The target is a DUF3889 domain-containing protein from Bacillaceae.

Target sequence: MSCFLIAGILAGIAEPRLVYSAHQQEPAYAKWSRIAIQEVKRKYPDAKLLDYKHIGREKVDAELAAEKFKLWVRQGSREFGLFVTVEFNEKTQKVKSIHFKESES

Starting nanobody binder, numbered sequentially along its chain: EVQLVESGGGLVQPGGSLTLSCAASGSTSSIGIMAWYRQAPGKKRELVAGIAPDGLAVYADSVKGRFTISRDNAKNSVYLQMNSLRAEDTAVYYCAVRLPFGPGTEHWGQGTLVTVSS

The two are predicted to dock like this:
Amino acid sequence: MSCFLIAGILAGIAEPRLVYSAHQQEPAYAKWSRIAIQEVKRKYPDAKLLDYKHIGREKVDAELAAEKFKLWVRQGSREFGLFVTVEFNEKTQKVKSIHFKESES
Amino acid sequence: EVQLVESGGGLVQPGGSLTLSCAASGSTSSIGIMAWYRQAPGKKRELVAGIAPDGLAVYADSVKGRFTISRDNAKNSVYLQMNSLRAEDTAVYYCAVRLPFGPGTEHWGQGTLVTVSS
Repeated sequence: MSCFLIAGILAGIAEPRLVYSAHQQEPAYAKWSRIAIQEVKRKYPDAKLLDYKHIGREKVDAELAAEKFKLWVRQGSREFGLFVTVEFNEKTQKVKSIHFKESES
Repeated sequence: EVQLVESGGGLVQPGGSLTLSCAASGSTSSIGIMAWYRQAPGKKRELVAGIAPDGLAVYADSVKGRFTISRDNAKNSVYLQMNSLRAEDTAVYYCAVRLPFGPGTEHWGQGTLVTVSS
């Protein structure tokens, strides 16, 4: 029984080669999803992305918002979840911080 | 338990088009990434395209610009529109889905043959 890995999506790395389906309009958070995935590649360079979900946006304060994502990754023999929070200035559209939290599920 | 039903393969001339479909059923209230793979004779199985529940897609370089992956979350279905087909696109195409978040959650279809020939 052979599982051909979906994991190859993140392997082999290039600058963002992720695009949203032409049938669906690109979501407002698309820029932030690409940034989140790129930062996961940087922090976990051998990790392979197995799953991905946008959790939502929240308002942090008058100027800052956060986009939250959950990823499932494989790094070597480990598989684990990553909650990624991209905090950014809504007016300038620039990232302020990116936060990672590993999870077992 | 997830079951995958693939359709849409066949014989097509170079330059032609086909649409592959795959519907997932069973315990499908939440499906993660859906993808198409292909395997040509004598070659390793390769990812063609994958798509997340929110529509974020990835494509192999060899098909970018010619193939489009899409999904209908209400029907738990994934589609591959293949345009400008070439002889090198001849392969068995496999639908694969991953249940959200967790090890050992991949499921595969039986494959459907696409032949691009005069």

Every structure and outcome described here is computed rather than measured.

## Variant 1: G102→Y

Problem: The starting binder has no reliable modelled pose, so G102 in its CDR3 loop has no known partner. What does G102→Y do?

Solution: Predicted affinity is essentially unchanged, and the starting design remains the baseline, the design on which each new variant is built. The tyrosine finds no consistent contact with the target.

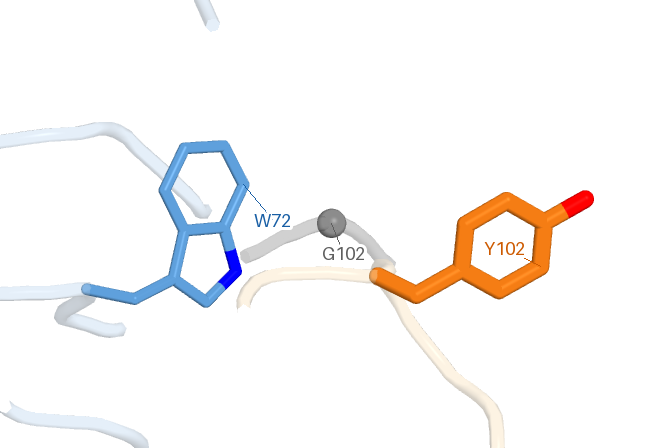
G102→Y beside target W72, with the old side chain gray, the new one orange and the target blue. Throughout, dashed lines are the polar contacts of just the one model drawn; the text goes by what most predictions agree on, which may be fewer bonds.

## Variant 2: V58→F

Problem: Binder V58, in CDR2, likewise has no defined contacts. How does V58→F fare?

Solution: It scores far above the baseline and replaces it. F58 has no consistent target partner in this model, so its contacts do not explain the gain.

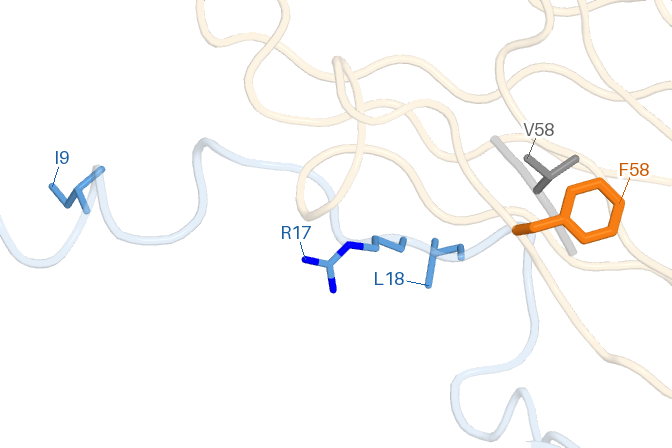
V58→F, with target I9, R17 and L18.

## Variant 3: I33→L

Problem: Binder I33, in CDR1, rests against target D51 on a strand. What follows from I33→L?

Solution: The variant scores about level with the baseline and is not kept. L33 touches target L50 and D51 and forms a backbone hydrogen bond to D51, while binder F58 reaches target L49. Binder F101 loses its own backbone bond to D51, so the changes may cancel.

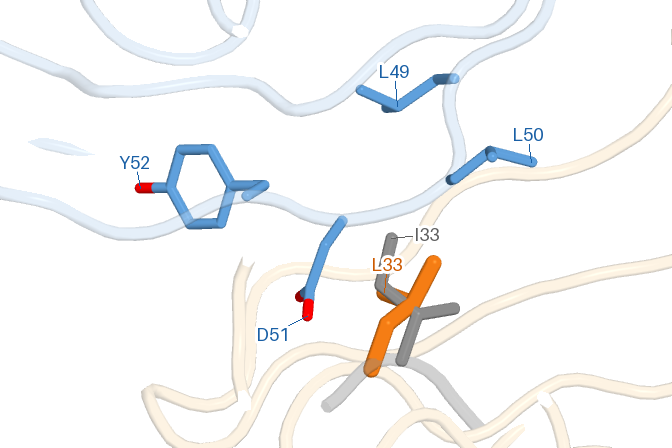
I33→L, with target L49, L50, D51 and Y52.

## Variant 4: L56→I and P100→G

Problem: Binder L56 (CDR2) contacts target A30, S33, R34 and Y52, while binder P100 (CDR3) grazes target D51. How do L56→I and P100→G fare together?

Solution: Predicted affinity increases, and both mutations enter the baseline. In a shifted pose, I56 exchanges target R34 for P27, and G100 still grazes D51. Binder F58 meets target L49 and L50, and binder Y59 gains a backbone hydrogen bond to target K41, though binder A57 loses those to target E26 and R34. CDR2 may sit better, but neither mutation can be credited alone.

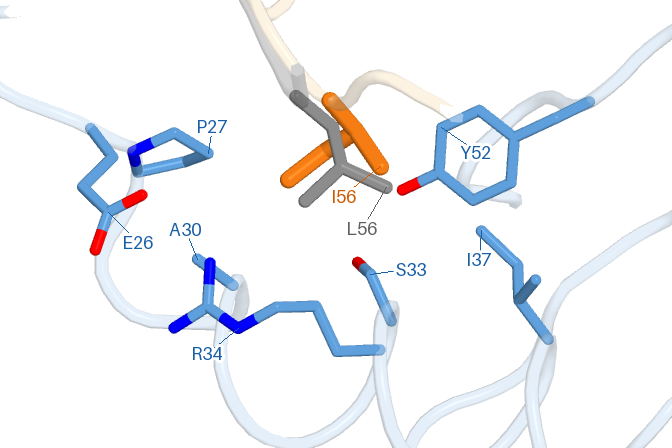
L56→I, with target residues including P27, A30, S33, R34 and Y52.

## Variant 5: A52→Q

Problem: Binder A52, in CDR2, lies against target Y52. What is the effect of A52→Q?

Solution: The calculation strongly disfavors it, and no reliable pose remains. The space beside the target's tyrosine probably fits a methyl group but not a longer, polar side chain.

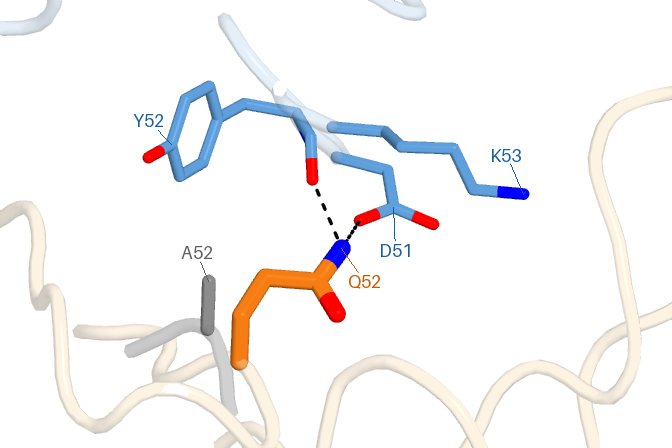
A52→Q, with target D51, Y52 and K53.

## Variant 6: F58→L

Problem: Binder F58 now covers target L49 and L50. How does F58→L compare?

Solution: It scores far below the baseline. L58 reaches only L49, and binder Y59 loses its bond to target K41. Binder R98 moves its salt bridge from target D51 to E79, approaching the like-charged target R74. Leucine seems too small to span the hydrophobic patch as the ring does.

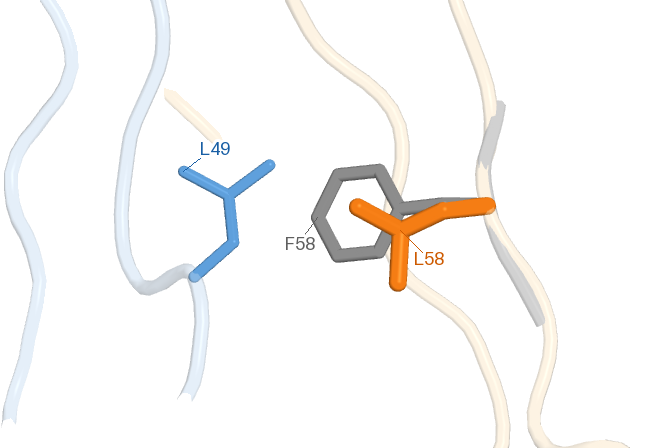
F58→L beside target L49, with the old binder laid onto the new pose.

## Variant 7: G100→D and F101→D

Problem: In CDR3, G100 brushes target D51, and F101 nestles among target D51, Y52, K53, K70, L71 and W72. What happens with G100→D plus F101→D?

Solution: Predicted affinity decreases sharply, and the binder cannot be placed with confidence. Losing the ring and bringing negative charges near target D51 are both plausible causes, which this pair cannot separate.

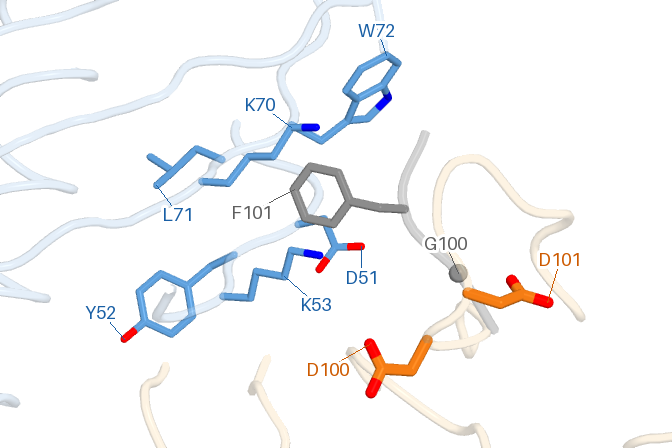
G100→D and F101→D laid onto the earlier pose, with target D51 to K53 and K70 to W72.

## Variant 8: I33→W

Problem: Binder I33 still touches target D51. Where does I33→W rank?

Solution: It ranks far below the baseline. W33 spreads over target L49, L50 and D51, but binder F58 trades target L50 for I37, and the bond from binder Y59 to target K41 disappears. The bulky indole probably competes with F58 for the same surface.

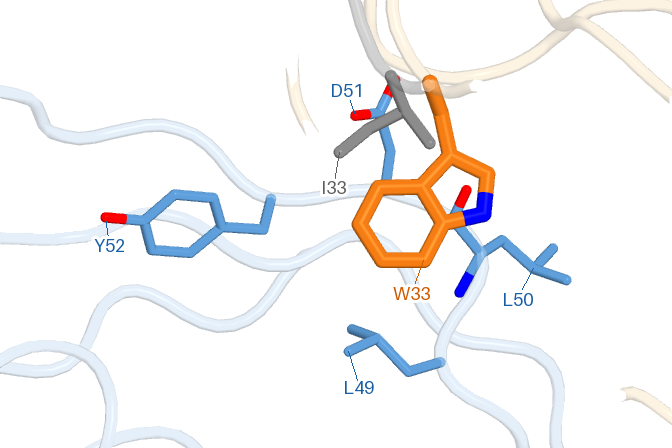
I33→W, with target L49, L50, D51 and Y52.

## Variant 9: G102→P

Problem: Binder G102 only skims target W72. What does G102→P bring?

Solution: It brings a large decrease in predicted affinity. P102 presses on W72, but the pose moves: binder F58 leaves target L50, and binder R98 loses its packing against target D51 and nears R74. Proline is rigid and lacks a backbone NH, so it may distort this part of CDR3.

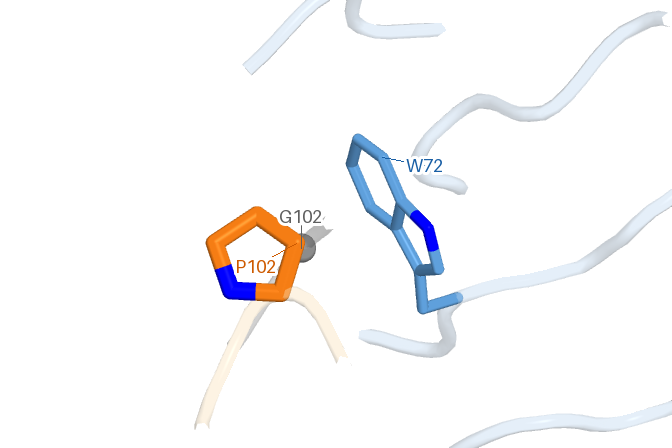
G102→P, with target W72.

## Variant 10: I56→Y

Problem: Binder I56 sits among target P27, A30, S33 and Y52, where a helix lies beside a strand. How does the calculation treat I56→Y?

Solution: The mutation is heavily disfavored. In an altered pose, Y56 lies on target R34 and I37 instead. Target K41 loses its bond to binder Y59 and ends up near the like-charged binder K64. The original niche appears to suit an aliphatic side chain and to be too tight for tyrosine.

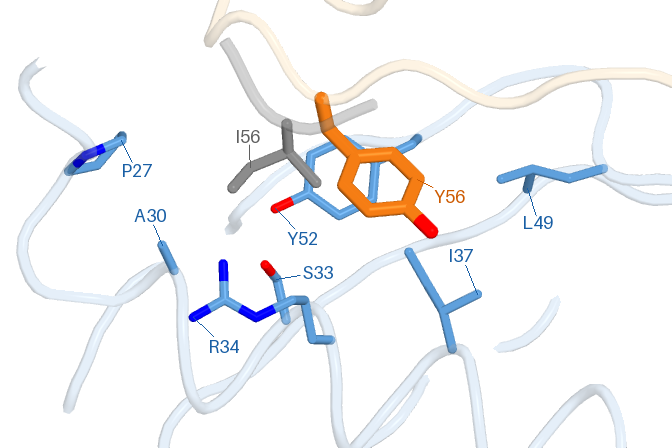
I56→Y, with target residues including P27, A30, S33, R34, I37 and Y52.

## Variant 11: I33→F and P53→S

Problem: Binder I33 contacts target D51, while binder P53 (CDR2) has no regular partner. What results from I33→F with P53→S?

Solution: The pair scores far below the baseline. F33 adds target L50, and S53 makes no lasting contact. Binder F58 loses L50, while binder I56 and Y59 lose target S33 and K41, respectively. The resemblance to I33→W suggests aromatic crowding, although removing the proline may also matter.

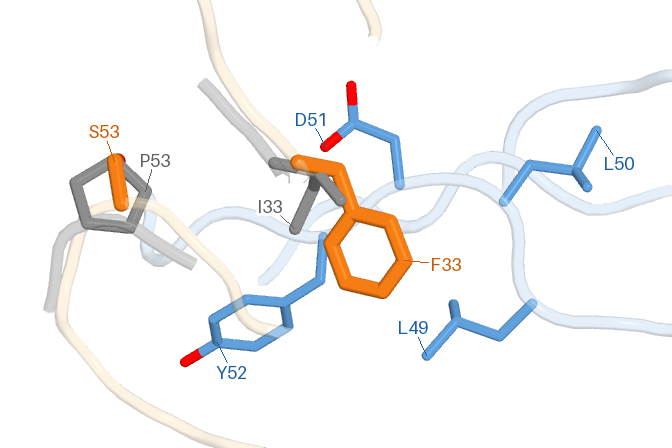
I33→F and P53→S, with target L49, L50, D51 and Y52.

## Variant 12: F101→N

Problem: Binder F101 bridges two target strands, at D51 to K53 and K70 to W72. What does F101→N do?

Solution: Predicted affinity decreases steeply. N101 merely brushes target D51, K70 and W72. A small amide probably cannot replace a ring lying against tryptophan and the nonpolar stems of lysines.

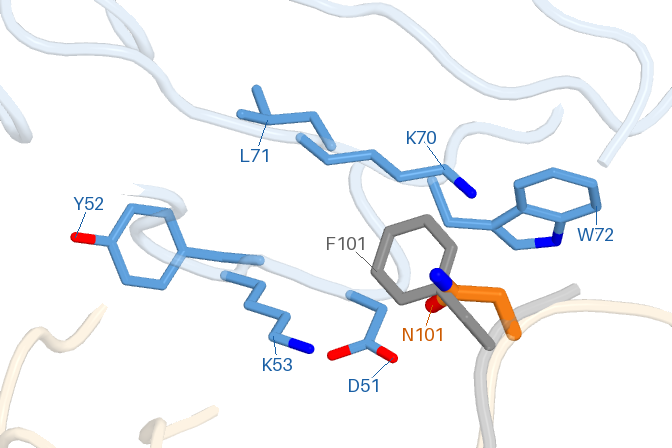
F101→N, with target D51 to K53 and K70 to W72.

## Variant 13: F58→M

Problem: Binder F58 leans on target L49 and L50. How does F58→M fare?

Solution: It is disfavored by the calculation. M58 keeps only L49, and as the pose shifts, binder I33 and R98 move onto L50. Methionine is hydrophobic but, like leucine, may lack the broad face this patch needs.

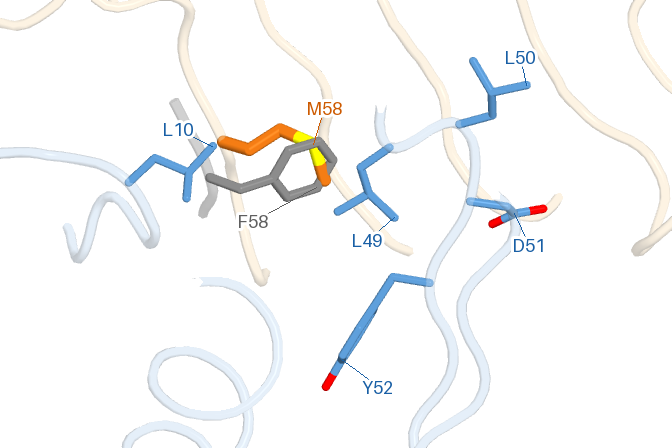
F58→M, with target L10 and L49 to Y52.

## Variant 14: F101→Y

Problem: The binder's F101 ring contacts target D51 to K53 and K70 to W72. What comes of adding a hydroxyl through F101→Y?

Solution: The variant scores far below the baseline. Y101 retains only target D51, K70 and W72 in a changed pose. Binder P103 leaves W72, binder F58 leaves target L50, and binder R98 loses its salt bridge to D51. The site seemingly has no room or partner for the hydroxyl.

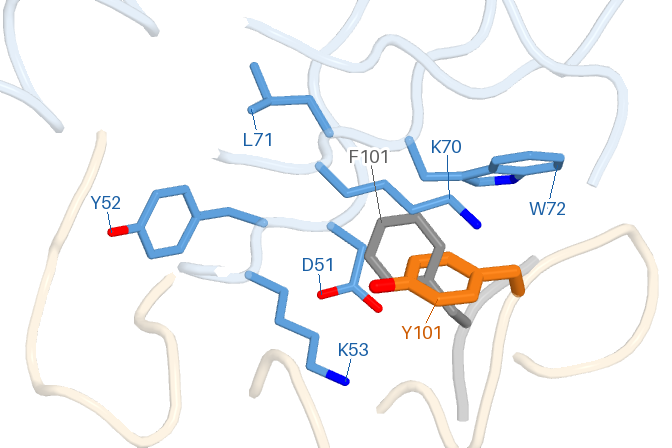
F101→Y, with target D51 to K53 and K70 to W72.

## Variant 15: I33→L

Problem: Binder I33 rests on target D51, in a baseline that now includes I56 and G100. What does I33→L do here?

Solution: Predicted affinity increases, making this the new baseline. L33 keeps the D51 contact, and binder F58 now touches D51 too. Leucine's shape may let F58 settle more closely. The same mutation is neutral in variant 3, so its value evidently depends on the surrounding sequence.

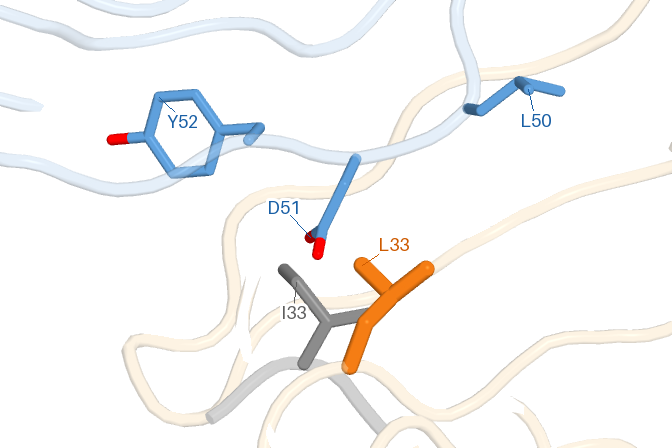
I33→L, with target L50, D51 and Y52.

## Variant 16: S30→R and F58→L

Problem: Binder S30 (CDR1) has no persistent contact, while binder F58 meets target I37 and L49 to Y52. How do S30→R and F58→L fare together?

Solution: They score below the baseline. R30 forms a salt bridge with target D51, but L58 holds only L49. The pose shifts, and target K41 loses both its hydrogen bond to binder Y59 and its salt bridge to binder D61. Given variant 6, the missing ring is the likelier cause.

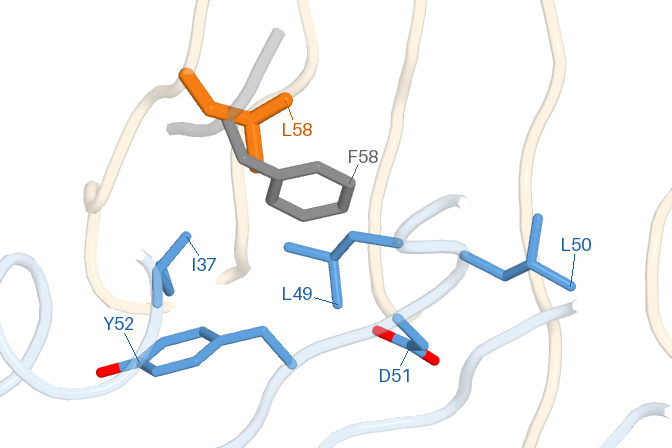
F58→L, with target I37 and L49 to Y52.

## Variant 17: E106→P

Problem: Binder E106, in CDR3, makes no sustained contact with the target. What is the effect of E106→P?

Solution: It is favored by the calculation and joins the baseline. P106 has no regular partner either, so contacts offer no explanation. Stiffening the loop or removing a charge might help indirectly.

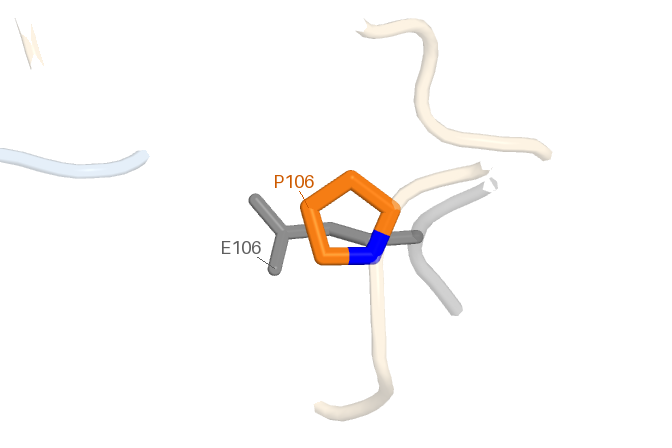
E106→P, with no target residue close enough to draw.

## Variant 18: P103→E

Problem: Binder P103, in CDR3, lies against target W72. How does P103→E compare?

Solution: Predicted affinity stays about the same, and the baseline keeps its proline. E103 also lies against W72, suggesting that glutamate's methylene groups can supply a similar contact.

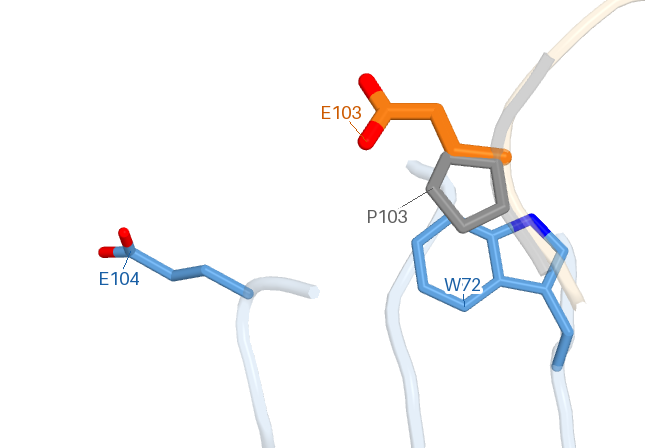
P103→E, with target W72 and E104.

## Variant 19: D54→Y

Problem: Binder D54, in CDR2, hydrogen-bonds to target Y29 and Y52 and rests against Y29. What follows from D54→Y?

Solution: The calculation strongly disfavors it and yields no dependable pose. A compact carboxylate is well suited to accepting hydrogen bonds from tyrosines, and a bulky ring probably cannot reproduce that geometry.

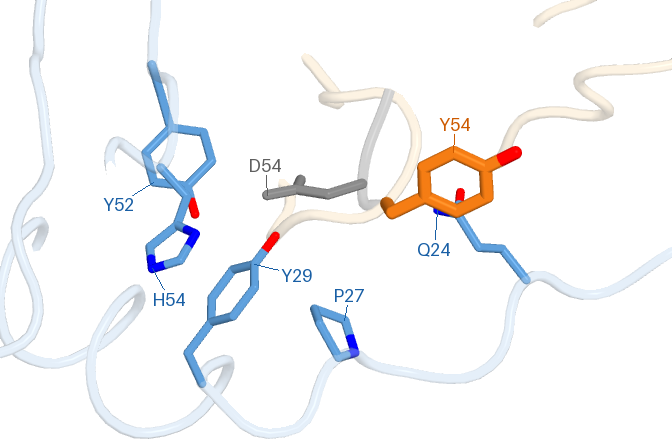
D54→Y laid onto the earlier pose, with target Q24, P27, Y29, Y52 and H54.

## The resulting design

The best design is variant 17, which carries I33→L, L56→I, V58→F, P100→G and E106→P. It scores far above the start and has a confidently predicted interface.

Final sequence: EVQLVESGGGLVQPGGSLTLSCAASGSTSSIGLMAWYRQAPGKKRELVAGIAPDGIAFYADSVKGRFTISRDNAKNSVYLQMNSLRAEDTAVYYCAVRLGFGPGTPHWGQGTLVTVSS

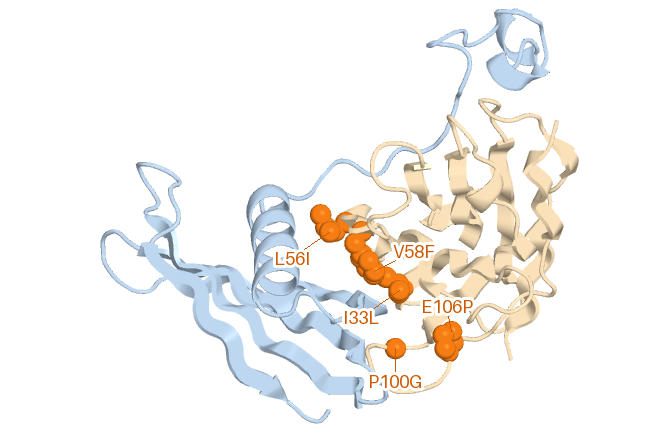
The final complex, with the target pale blue, the binder pale orange and side chains that differ from the start as orange spheres.

## What the predictions favor

The predictions favor phenylalanine at binder positions 58 and 101. F101 spans the target strands around Y52 and W72, where asparagine and even tyrosine score far lower. F58 covers target L49, L50 and Y52, and neither leucine nor methionine matches it.

Around these rings, the favored binder residues are modest in size: leucine at 33 against target D51, alanine at 52 against target Y52, and an aliphatic residue such as isoleucine at 56 against the target helix. Polar links complete the modelled interface, from binder D54 to target Y29 and Y52, from binder Y59 and framework D61 to target K41, and from binder G102, through a backbone hydrogen bond, to target D51. In CDR3, position 103 accepts proline or glutamate, and proline is favored at 106.

The calculations argue against aromatic residues at binder positions 33, 54 and 56, glutamine at 52, proline at 102, and paired aspartates at 100 and 101. Variants that gain a local contact while pulling binder F58 off target L50, or binder Y59 away from target K41, consistently have lower predicted affinity.